# Recognising an acidic helix and its neighbouring loops on a DUF3168 protein

A carboxylate is costly to take out of water unless it receives hydrogen bonds in return, whereas proline and leucine favour nonpolar company. This site on a DUF3168 domain-containing protein from Sphingomonas set an antibody Fv both problems, with an acidic helix beside proline-rich loops. All structures and effects on binding here were computed, the effects being a structure prediction model's judgement of the interface, and none was measured.

Target sequence: MSSPIAAAELGIFDALSAGVTLAPVFQDVPDGTTAPIVILAELSGDPIGGKGSRSLRLSLTVTTEVWQEQRQPILDLQEEVRVAIDGRKLLVDGYEVTMISAGSEARQVGPAQYFGTSTFDGFVTPA

Starting Fv: VH: QVKLVESGGGVVQPGRSLRLSCEASGFTFSDYNMHWVRQAPGKGLEWVAVILARTGSKYYADSVKGRFTISRDNSKNTVFMQMDSLRAEDTAVYYCHRLHNKGGELESYWGQGTLVTVSS VL: DIQMTQSPSTLSASVGDRVTITCRASQSILLGLAWYQQKAGKAPKLLIYKASNLESGVPSRFSGSGSETDFTLTISSLQPDDVATYYCQQYLGTSSTFGQGTKVEIK

Backbone model:
């Protein structure tokens, strides 16, 4: 029986990997510098519900990076990330995970380099 | 079965226009990025353009930017390429290509191609 | 744009020989590399994706290796059915690029 946070991590990673076409998705930061890339950068959970509940409130940060002179590629990548998980019910290891987009931003960090952050709030509950 | 069928190729003079079509079947067309790839006679493959499924964004190879326009009509399961200001170097077989990363596995399906010949 | 440099341009070998084709990317593409086989008059056929993953139905004499910028396609024992032109393709991001191709012939 997996923990609710571990189930959420797996479900989100699998959903991102299936829905994102413009970059590989990682849970751990790979050695060296590389782009385009999507990283499941942070997932945290706070307990909710009554005694004995395994439900958590989740906060998720997904980071993105592209090496392109124009801004549009990072925006397209962020939209793929959003569509892959926003408002979806993910069923994994006896849990249901739901994440809702809480915002995104992208900024130019070099002449041909853009970095993005997308945040989500959600829940994991026993299914 | 995934099937892609290109049409619209032909012989045209430089400076003229052609519109290519690719009809798709056997999959949920609106979920997939669609590409055009061309191959000049006796030469290698050259990626030409993509239209993204999620955003509708379009990207082009430098060799065709400003002259070619990719588009799609999801209600007709069809991707198009409008080719304007054609040049002799645009002579090629044009392939419709479904290239898609699916859960870590790459899917690649090609049409049969349609020949465009640009000559005086 | 990422440039893909493929070598050799043409390769002649005997049946049973080990054949090696190389592909170099102008910047790291991690494992975002595919290999295709194209026979005369036909559309290309995917052989390998993610640098080393063999596509279903492809003979096990084909293998791929490499990461980041340097990649290799190997045919362990060349067969007559392997006469074709081979292309590498980077498929990471919003655009794609192909190598120039390697024409493989039997001596």
């Amino acid at each position: 029986m997996s923990s609710p946070i571990a189930a959420a991590e797996l479900g989100i990673f699998d959903a991102l990997s299936a829905g994102v076409t413009l970059a590989p998705v990682f849970q751990d930061v790979p050695d060296g510098t590389t782009a385009p890339i999507v990283i499941l950068a942070e997932l945290s959970g706070d307990p909710i519900g009554g005694k004995g509940s395994r439900s958590l409130r989740l906060s998720l940060t997904v980071t993105t990076e592209v090496w392109q002179e124009q801004r549009q590629p990072i925006l397209d990548l962020q939209e793929e990330v959003r569509v892959a998980i926003d408002g979806r019910k993910l069923l994994v290891d006896g849990y249901e995970v739901t994440m809702i987009s809480a915002g995104s931003e992208a900024r130019q960090v070099g002449p041909a380099q853009y970095f993005g952050t997308s945040t989500f709030d959600g829940f994991v509950t026993p299914a | 079965q995934v099937k892609l069928v290109e049409s619209g190729g032909g012989v045209v003079q430089p400076g003229r226009s052609l519109r290519l079509s690719c009809e798709a079947s056997g999959f949920t067309f609106s979920d997939y990025n669609m590409h055009w790839v061309r191959q000049a006679p006796g030469k290698g493959l050259e990626w030409v353009a993509v239209i993204l499924a999620r955003t509708g964004s379009k990207y082009y190879a430098d060799s065709v930017k400003g002259r070619f326009t990719i588009s799609r009509d999801n209600s007709k399961n069809t991707v198009f390429m409008q080719m304007d200001s054609l040049r002799a170097e645009d002579t090629a077989v044009y392939y419709c290509h479904r290239l898609h990363n699916k859960g870590g596995e790459l899917e690649s399906y090609w049409g049969q191609g349609t020949l465009v010949t640009v000559s005086s | 744009d990422i440039q893909m440099t493929q070598s050799p341009s043409t390769l002649s070998a005997s049946v049973g020989d080990r054949v090696t084709i190389t592909c170099r990317a102008s910047q790291s593409i991690l494992l975002g590399l595919a290999w295709y086989q194209q026979k005369a008059g036909k559309a290309p056929k995917l052989l390998i994706y993610k640098a080393s993953n063999l596509e279903s139905g492809v003979p096990s004499r084909f293998s791929g290796s490499g990461s980041e910028t340097d990649f290799t396609l190997t045919i362990s024992s060349l067969q007559p059915d392997d006469v074709a032109t081979y292309y590498c393709q980077q498929y990471l991001g919003t655009s794609s690029t192909f190598g120039q191709g390697t024409k493989v012939e039997i001596k």

Numbering runs sequentially along each chain. Antibody residues carry VH or VL, and all others belong to the target. Each mutant was built on and compared with the reference, the best design up to that point.

## CDR-H2 and the acidic helix

The first mutant combined VH Arg54 to Val, VH Lys102 to Arg and VH Glu107 to Asp. It ranked better and became the reference. The arginine at VH 54 had lain against Glu80 and Val83, and valine kept both contacts while adding Glu79. A compact hydrocarbon may suit Val83 and the glutamate stems, although the two CDR-H3 mutations, which made no steady contact, could also have contributed.

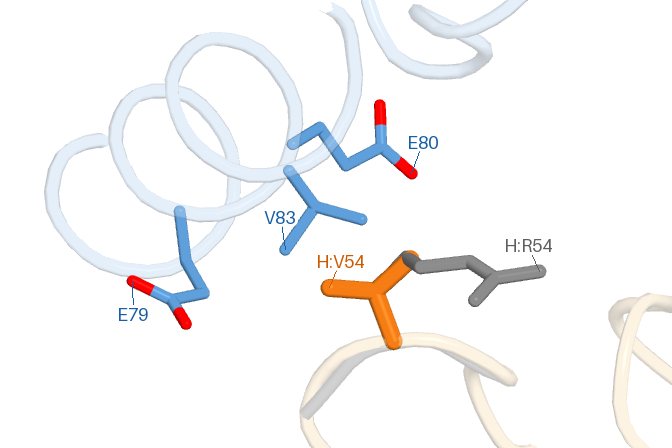
VH Arg54 to Val beside Glu79, Glu80 and Val83, with the old side chain gray, the new one orange and target residues blue. Dashes in these pictures mark polar contacts in a single prediction; some don't hold up in repeat predictions, and the text doesn't count them.

VH Val54 to His, VH His100 to Met and VL Leu33 to Val together brought a large predicted loss. The model could no longer place the Fv with confidence. Of the replaced residues, only VH Val54 had made substantial contact, so a polar ring may have fitted its patch poorly.

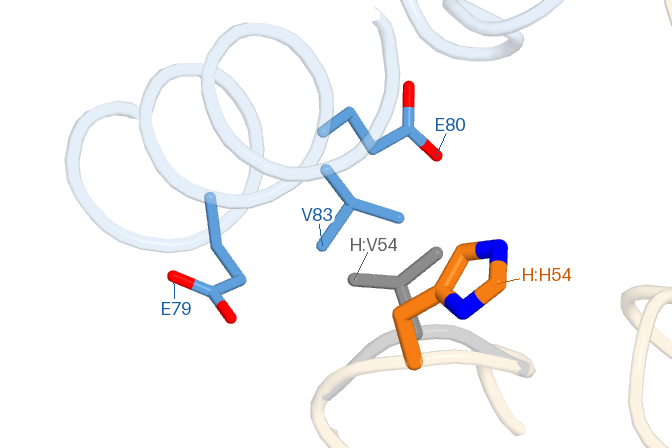
VH Val54 to His near Glu79, Glu80 and Val83.

With VH Thr55 to Val, VH Ser57 to Glu and VL Leu30 to Phe, predicted binding was sharply reduced, and no reliable pose emerged. Both VH hydroxyls had hydrogen-bonded to Asp76, the serine also to Gln72, while VL Leu30 had rested on Pro24 and Thr34. Valine cannot replace a hydroxyl bond, and glutamate would probably repel Asp76.

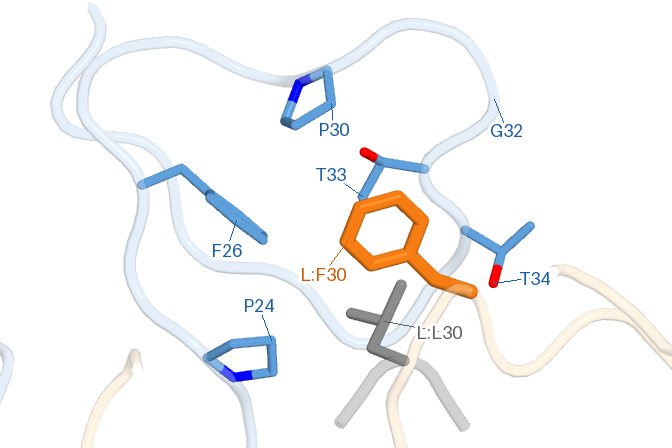
VL Leu30 to Phe near Pro24, Phe26 and Thr34.

Pairing VH Leu52 to Pro with VH Gly103 to Val was predicted to be very damaging and left the docking uncertain. The leucine had spanned Leu22 and Asp76, and the glycine had grazed Ser17 and Ala18. Proline might distort CDR-H2, or valine crowd the target.

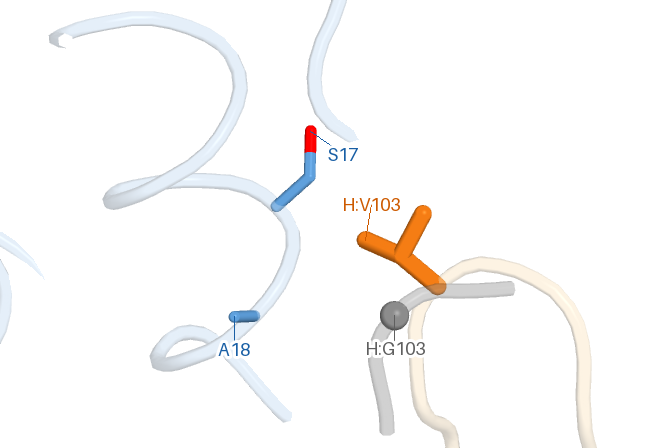
VH Gly103 to Val, overlaid on the reference pose near Ser17 and Ala18.

## The light chain and the proline-rich loops

The mutant carrying VH Asn101 to Gln, VL Gly93 to Asp and VL Thr94 to Ser ranked far worse. The glutamine only brushed Thr21, and the VL Ser28 backbone gained a hydrogen bond to Thr34. Serine gave up most of the threonine's packing on Leu22, while aspartate pressed a charge against Pro36, which the glycine had scarcely reached. Either VL mutation could have been costly on this nonpolar surface.

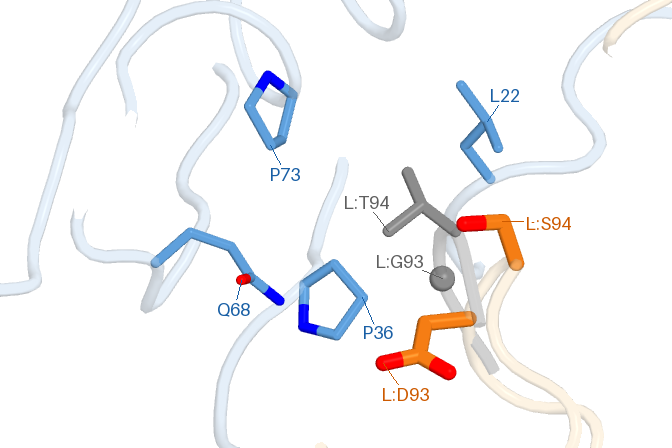
VL Gly93 to Asp and VL Thr94 to Ser beside Leu22 and Pro36.

A large predicted loss followed VH Asn33 to Leu with VL Leu30 to Phe. The asparagine's hydrogen bond to Thr21 gave way to glancing contacts with Thr21 and Glu80. Phenylalanine stayed on Pro24 but exchanged Thr34 for Thr33. The missing bond was a plausible cause, though the ring may have shared the blame.

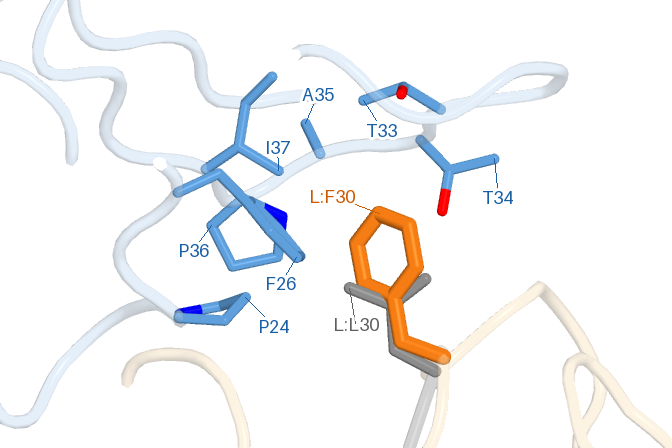
VL Leu30 to Phe among Pro24, Phe26, Thr33 and Thr34.

## The hydroxyls around Asp76

VH Val54 to Ile, VH Ser57 to Thr and VH Tyr59 to Arg ranked much worse, without a dependable pose. The first two mutations each added only a methyl group. The third removed a tyrosine that had both packed on Pro73 and hydrogen-bonded to Asp76, a double role that a flexible cation might not reproduce.

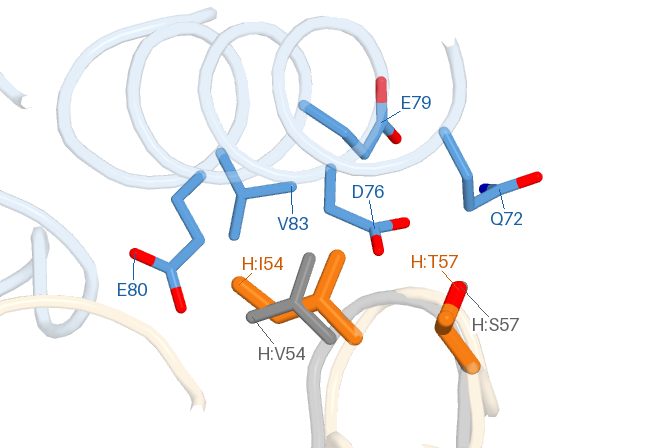
VH Val54 to Ile and VH Ser57 to Thr, overlaid on the reference pose near Gln72, Asp76, Glu79, Glu80 and Val83.

For VH Tyr59 to Glu with VH Gly103 to Ile, predicted binding fell steeply and the arrangement became uncertain. Glutamate would put a like charge where the tyrosine had bonded to Asp76, and isoleucine would add bulk near Ser17 and Ala18.

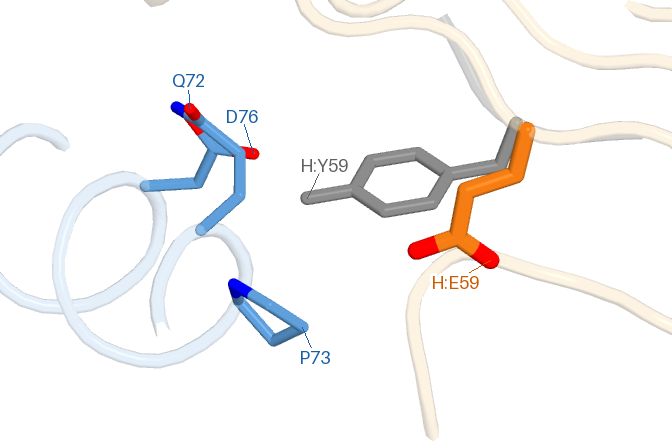
VH Tyr59 to Glu, overlaid on the reference pose near Gln72, Pro73 and Asp76.

Combining VH Thr55 to Asn, VH Ser57 to Thr and VH Tyr59 to Ala gave a large predicted loss and no trustworthy complex. All three hydrogen-bond partners of Asp76 had changed at once. Asparagine and threonine can still donate, but perhaps at unsuitable angles, and alanine offers neither ring nor hydroxyl.

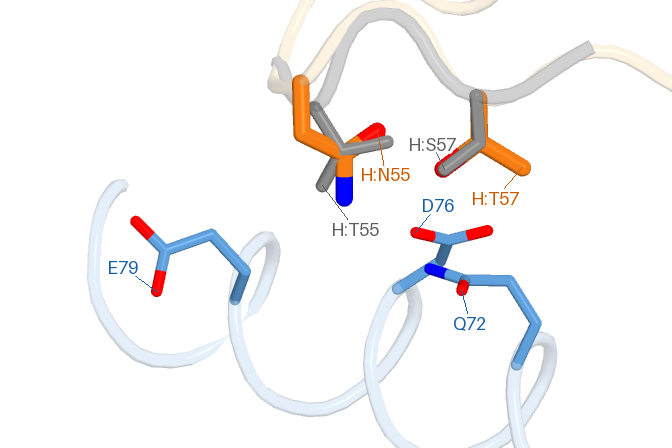
VH Thr55 to Asn and VH Ser57 to Thr, overlaid on the reference pose near Gln72, Asp76 and Glu79.

VH Val54 to Gln with VH Ser57 to Tyr was predicted to be strongly damaging, and the pose was unresolved. Glutamine made the contact facing Val83 polar. Tyrosine kept a hydroxyl but probably carried it too far out to repeat the serine's bonds to Gln72 and Asp76.

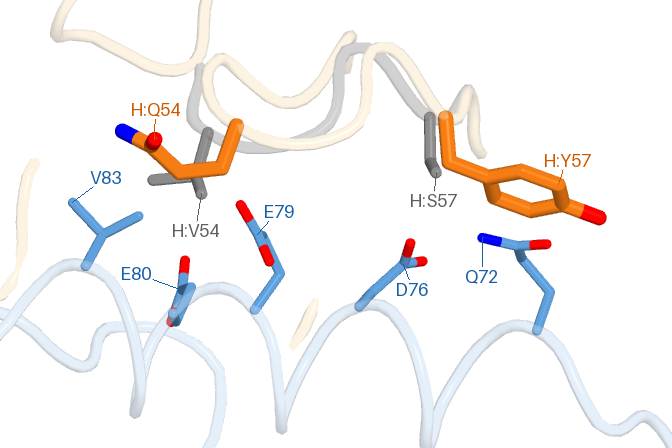
VH Val54 to Gln and VH Ser57 to Tyr near Gln72, Asp76, Glu80 and Val83.

The pair VH Leu52 to Phe and VH Thr55 to Lys ranked far worse, with no convincing placement. Lysine complemented the helix in charge, but may have been too long for the threonine's seat against Asp76 and Glu79. The ring may equally have crowded Leu22.

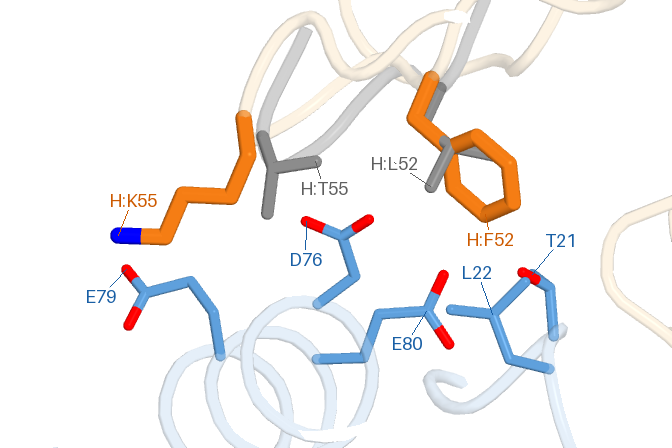
VH Leu52 to Phe and VH Thr55 to Lys, overlaid on the reference pose near Leu22, Asp76 and Glu79.

Predicted binding was greatly reduced by VH Tyr59 to Leu with VL Leu30 to Phe, which left the Fv without a settled position. Leucine might still cover Pro73 but could not hydrogen-bond to Asp76. The phenylalanine was never tested alone, so its own effect stayed unknown.

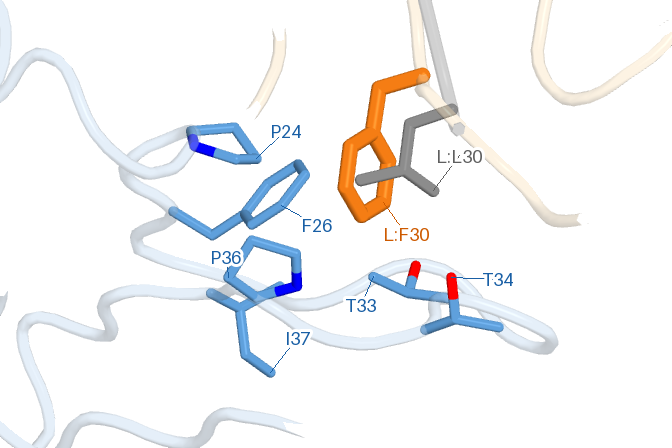
VL Leu30 to Phe near Pro24, Phe26 and Thr34.

## CDR-H3, the Thr21 loop and their neighbours

VH Asn101 to Gln with VL Gly32 to Met gave a predicted gain, and this mutant became the reference. Where asparagine had made no steady contact, glutamine packed on Thr21 and hydrogen-bonded to the backbone of Val20, Thr21 and Ala23, presumably helped by its extra methylene. It had not formed these bonds in the earlier mutant, so context apparently mattered. Methionine, like the glycine, had no steady contact, but VL Gln27 and VL Ser28 gained hydrogen bonds to Thr34, the former also to the Ala35 backbone.

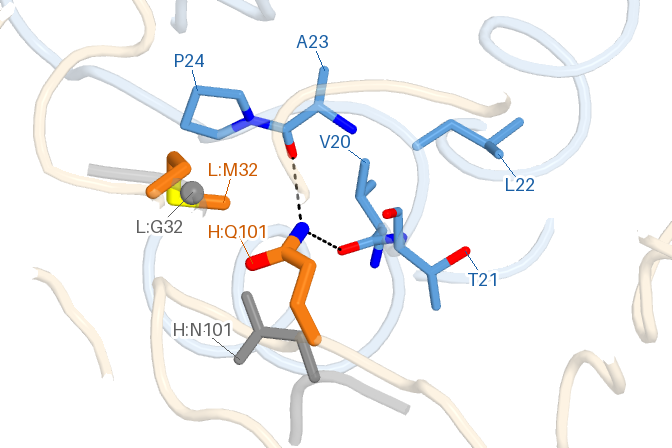
VH Asn101 to Gln and VL Gly32 to Met beside the stretch from Val20 to Pro24.

VH Leu52 to Phe with VH Arg102 to Thr produced a large predicted loss and no credible pose. The arginine had by then come to rest on Ala18, which threonine might not reach. A second setback with this phenylalanine suggested limited room between Leu22 and Asp76, without proving it.

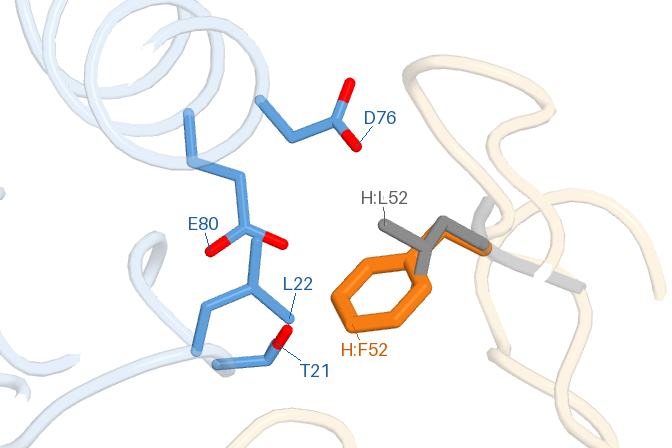
VH Leu52 to Phe, overlaid on the reference pose near Thr21, Leu22 and Asp76.

The mutant with VH Val54 to Arg and VH Arg102 to Ile ranked worse. The restored arginine met Glu80 and Val83 but not Glu79, and isoleucine lost the Ala18 contact. Either lapse could explain the result. Since this long side chain at VH 54 still allowed a pose, size alone seemed unlikely to explain the earlier setbacks there.

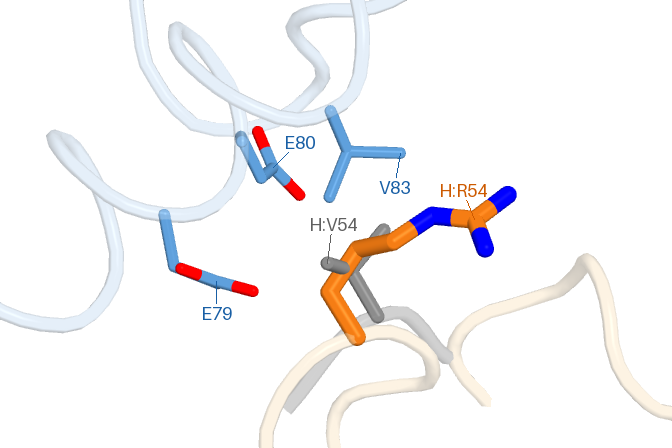
VH Val54 to Arg beside Glu79, Glu80 and Val83.

VH Tyr59 to Phe with VL Gly93 to Arg was predicted to be severely damaging, and the binding mode became uncertain. Phenylalanine kept the ring but lacked the hydroxyl for Asp76. Arginine brought bulk and charge to a position that had only skimmed Leu22 and Pro36, so the hydroxyl's importance was not isolated.

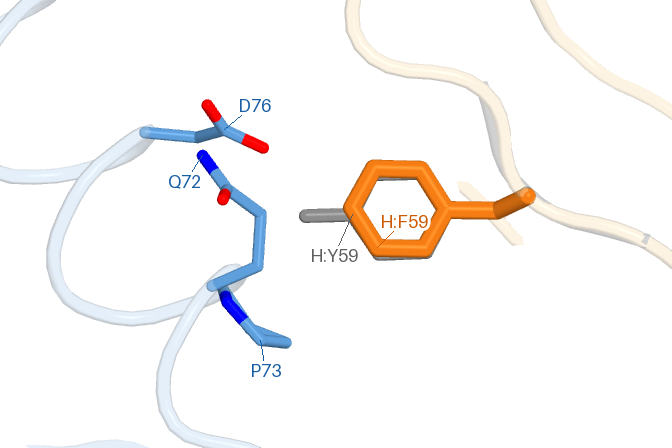
VH Tyr59 to Phe, overlaid on the reference pose near Gln72, Pro73 and Asp76.

With VH His100 to Asp, VH Glu105 to Ile and VL Gly93 to Thr, predicted binding was improved, and all three mutations were kept. Their own contacts explained little: aspartate touched Thr21 less than histidine had, VH 105 remained without steady contact, and threonine only grazed Pro36. VH Arg102, however, spread onto Gly19, Val20 and Thr21, suggesting that CDR-H3 had settled differently.

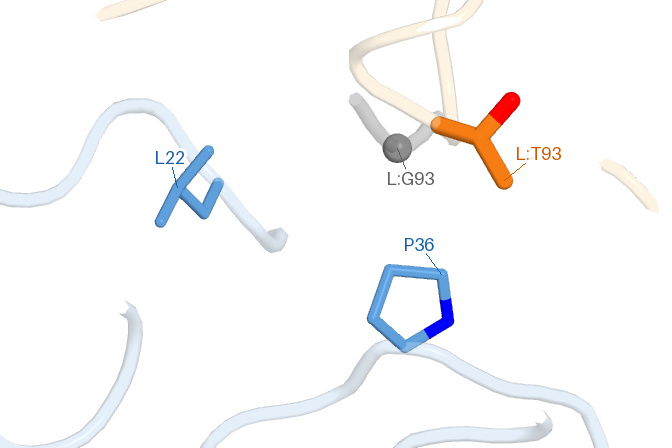
VL Gly93 to Thr near Leu22 and Pro36.

## The whole interface

That mutant was the best design overall. It ranked far better than the starting Fv, and its interface was modelled with confidence.

Final Fv: VH: QVKLVESGGGVVQPGRSLRLSCEASGFTFSDYNMHWVRQAPGKGLEWVAVILAVTGSKYYADSVKGRFTISRDNSKNTVFMQMDSLRAEDTAVYYCHRLDQRGGILDSYWGQGTLVTVSS VL: DIQMTQSPSTLSASVGDRVTITCRASQSILLMLAWYQQKAGKAPKLLIYKASNLESGVPSRFSGSGSETDFTLTISSLQPDDVATYYCQQYLTTSSTFGQGTKVEIK

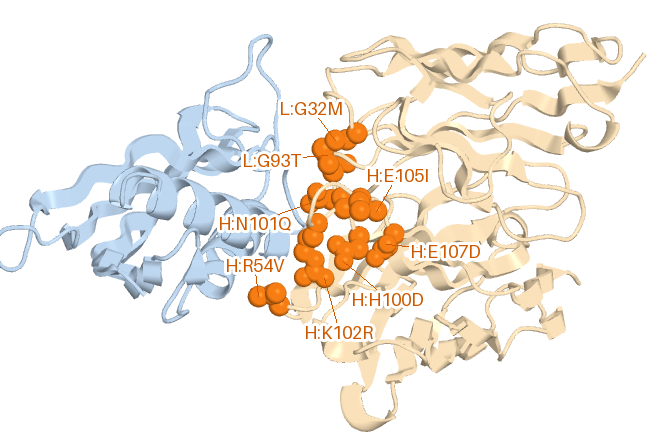
The final complex, with the target pale blue, the Fv pale orange and side chains that differ from the start as orange spheres.

Because mutations always came in groups, the preference at any single position remained an inference. On the helix, the predictions favoured hydroxyls from VH Thr55, VH Ser57 and VH Tyr59 around Asp76, with the tyrosine ring on Pro73. They also favoured aliphatic packing by VH Leu52 on Leu22 and by VH Val54 near Val83.

Along the loops, the favoured design offered amides at VH Asn33 and VH Gln101 for Thr21 and the nearby backbone, and a long VH Arg102 lying across Ala18 to Thr21. VH Gly103 bonded to Ser17 backbone to backbone. VL Leu30, VL Met32 and VL Leu92 covered Pro24, VL Thr94 packed on Leu22, and VL Gln27 and VL Ser28 bonded to Thr34.

The predictions argued against disturbing the three hydroxyls, even to add positive charge facing the acidic helix. Also disfavoured were mutants with rings at VH 52 or VL 30, branched side chains at VH 103, or a charge at VL 93.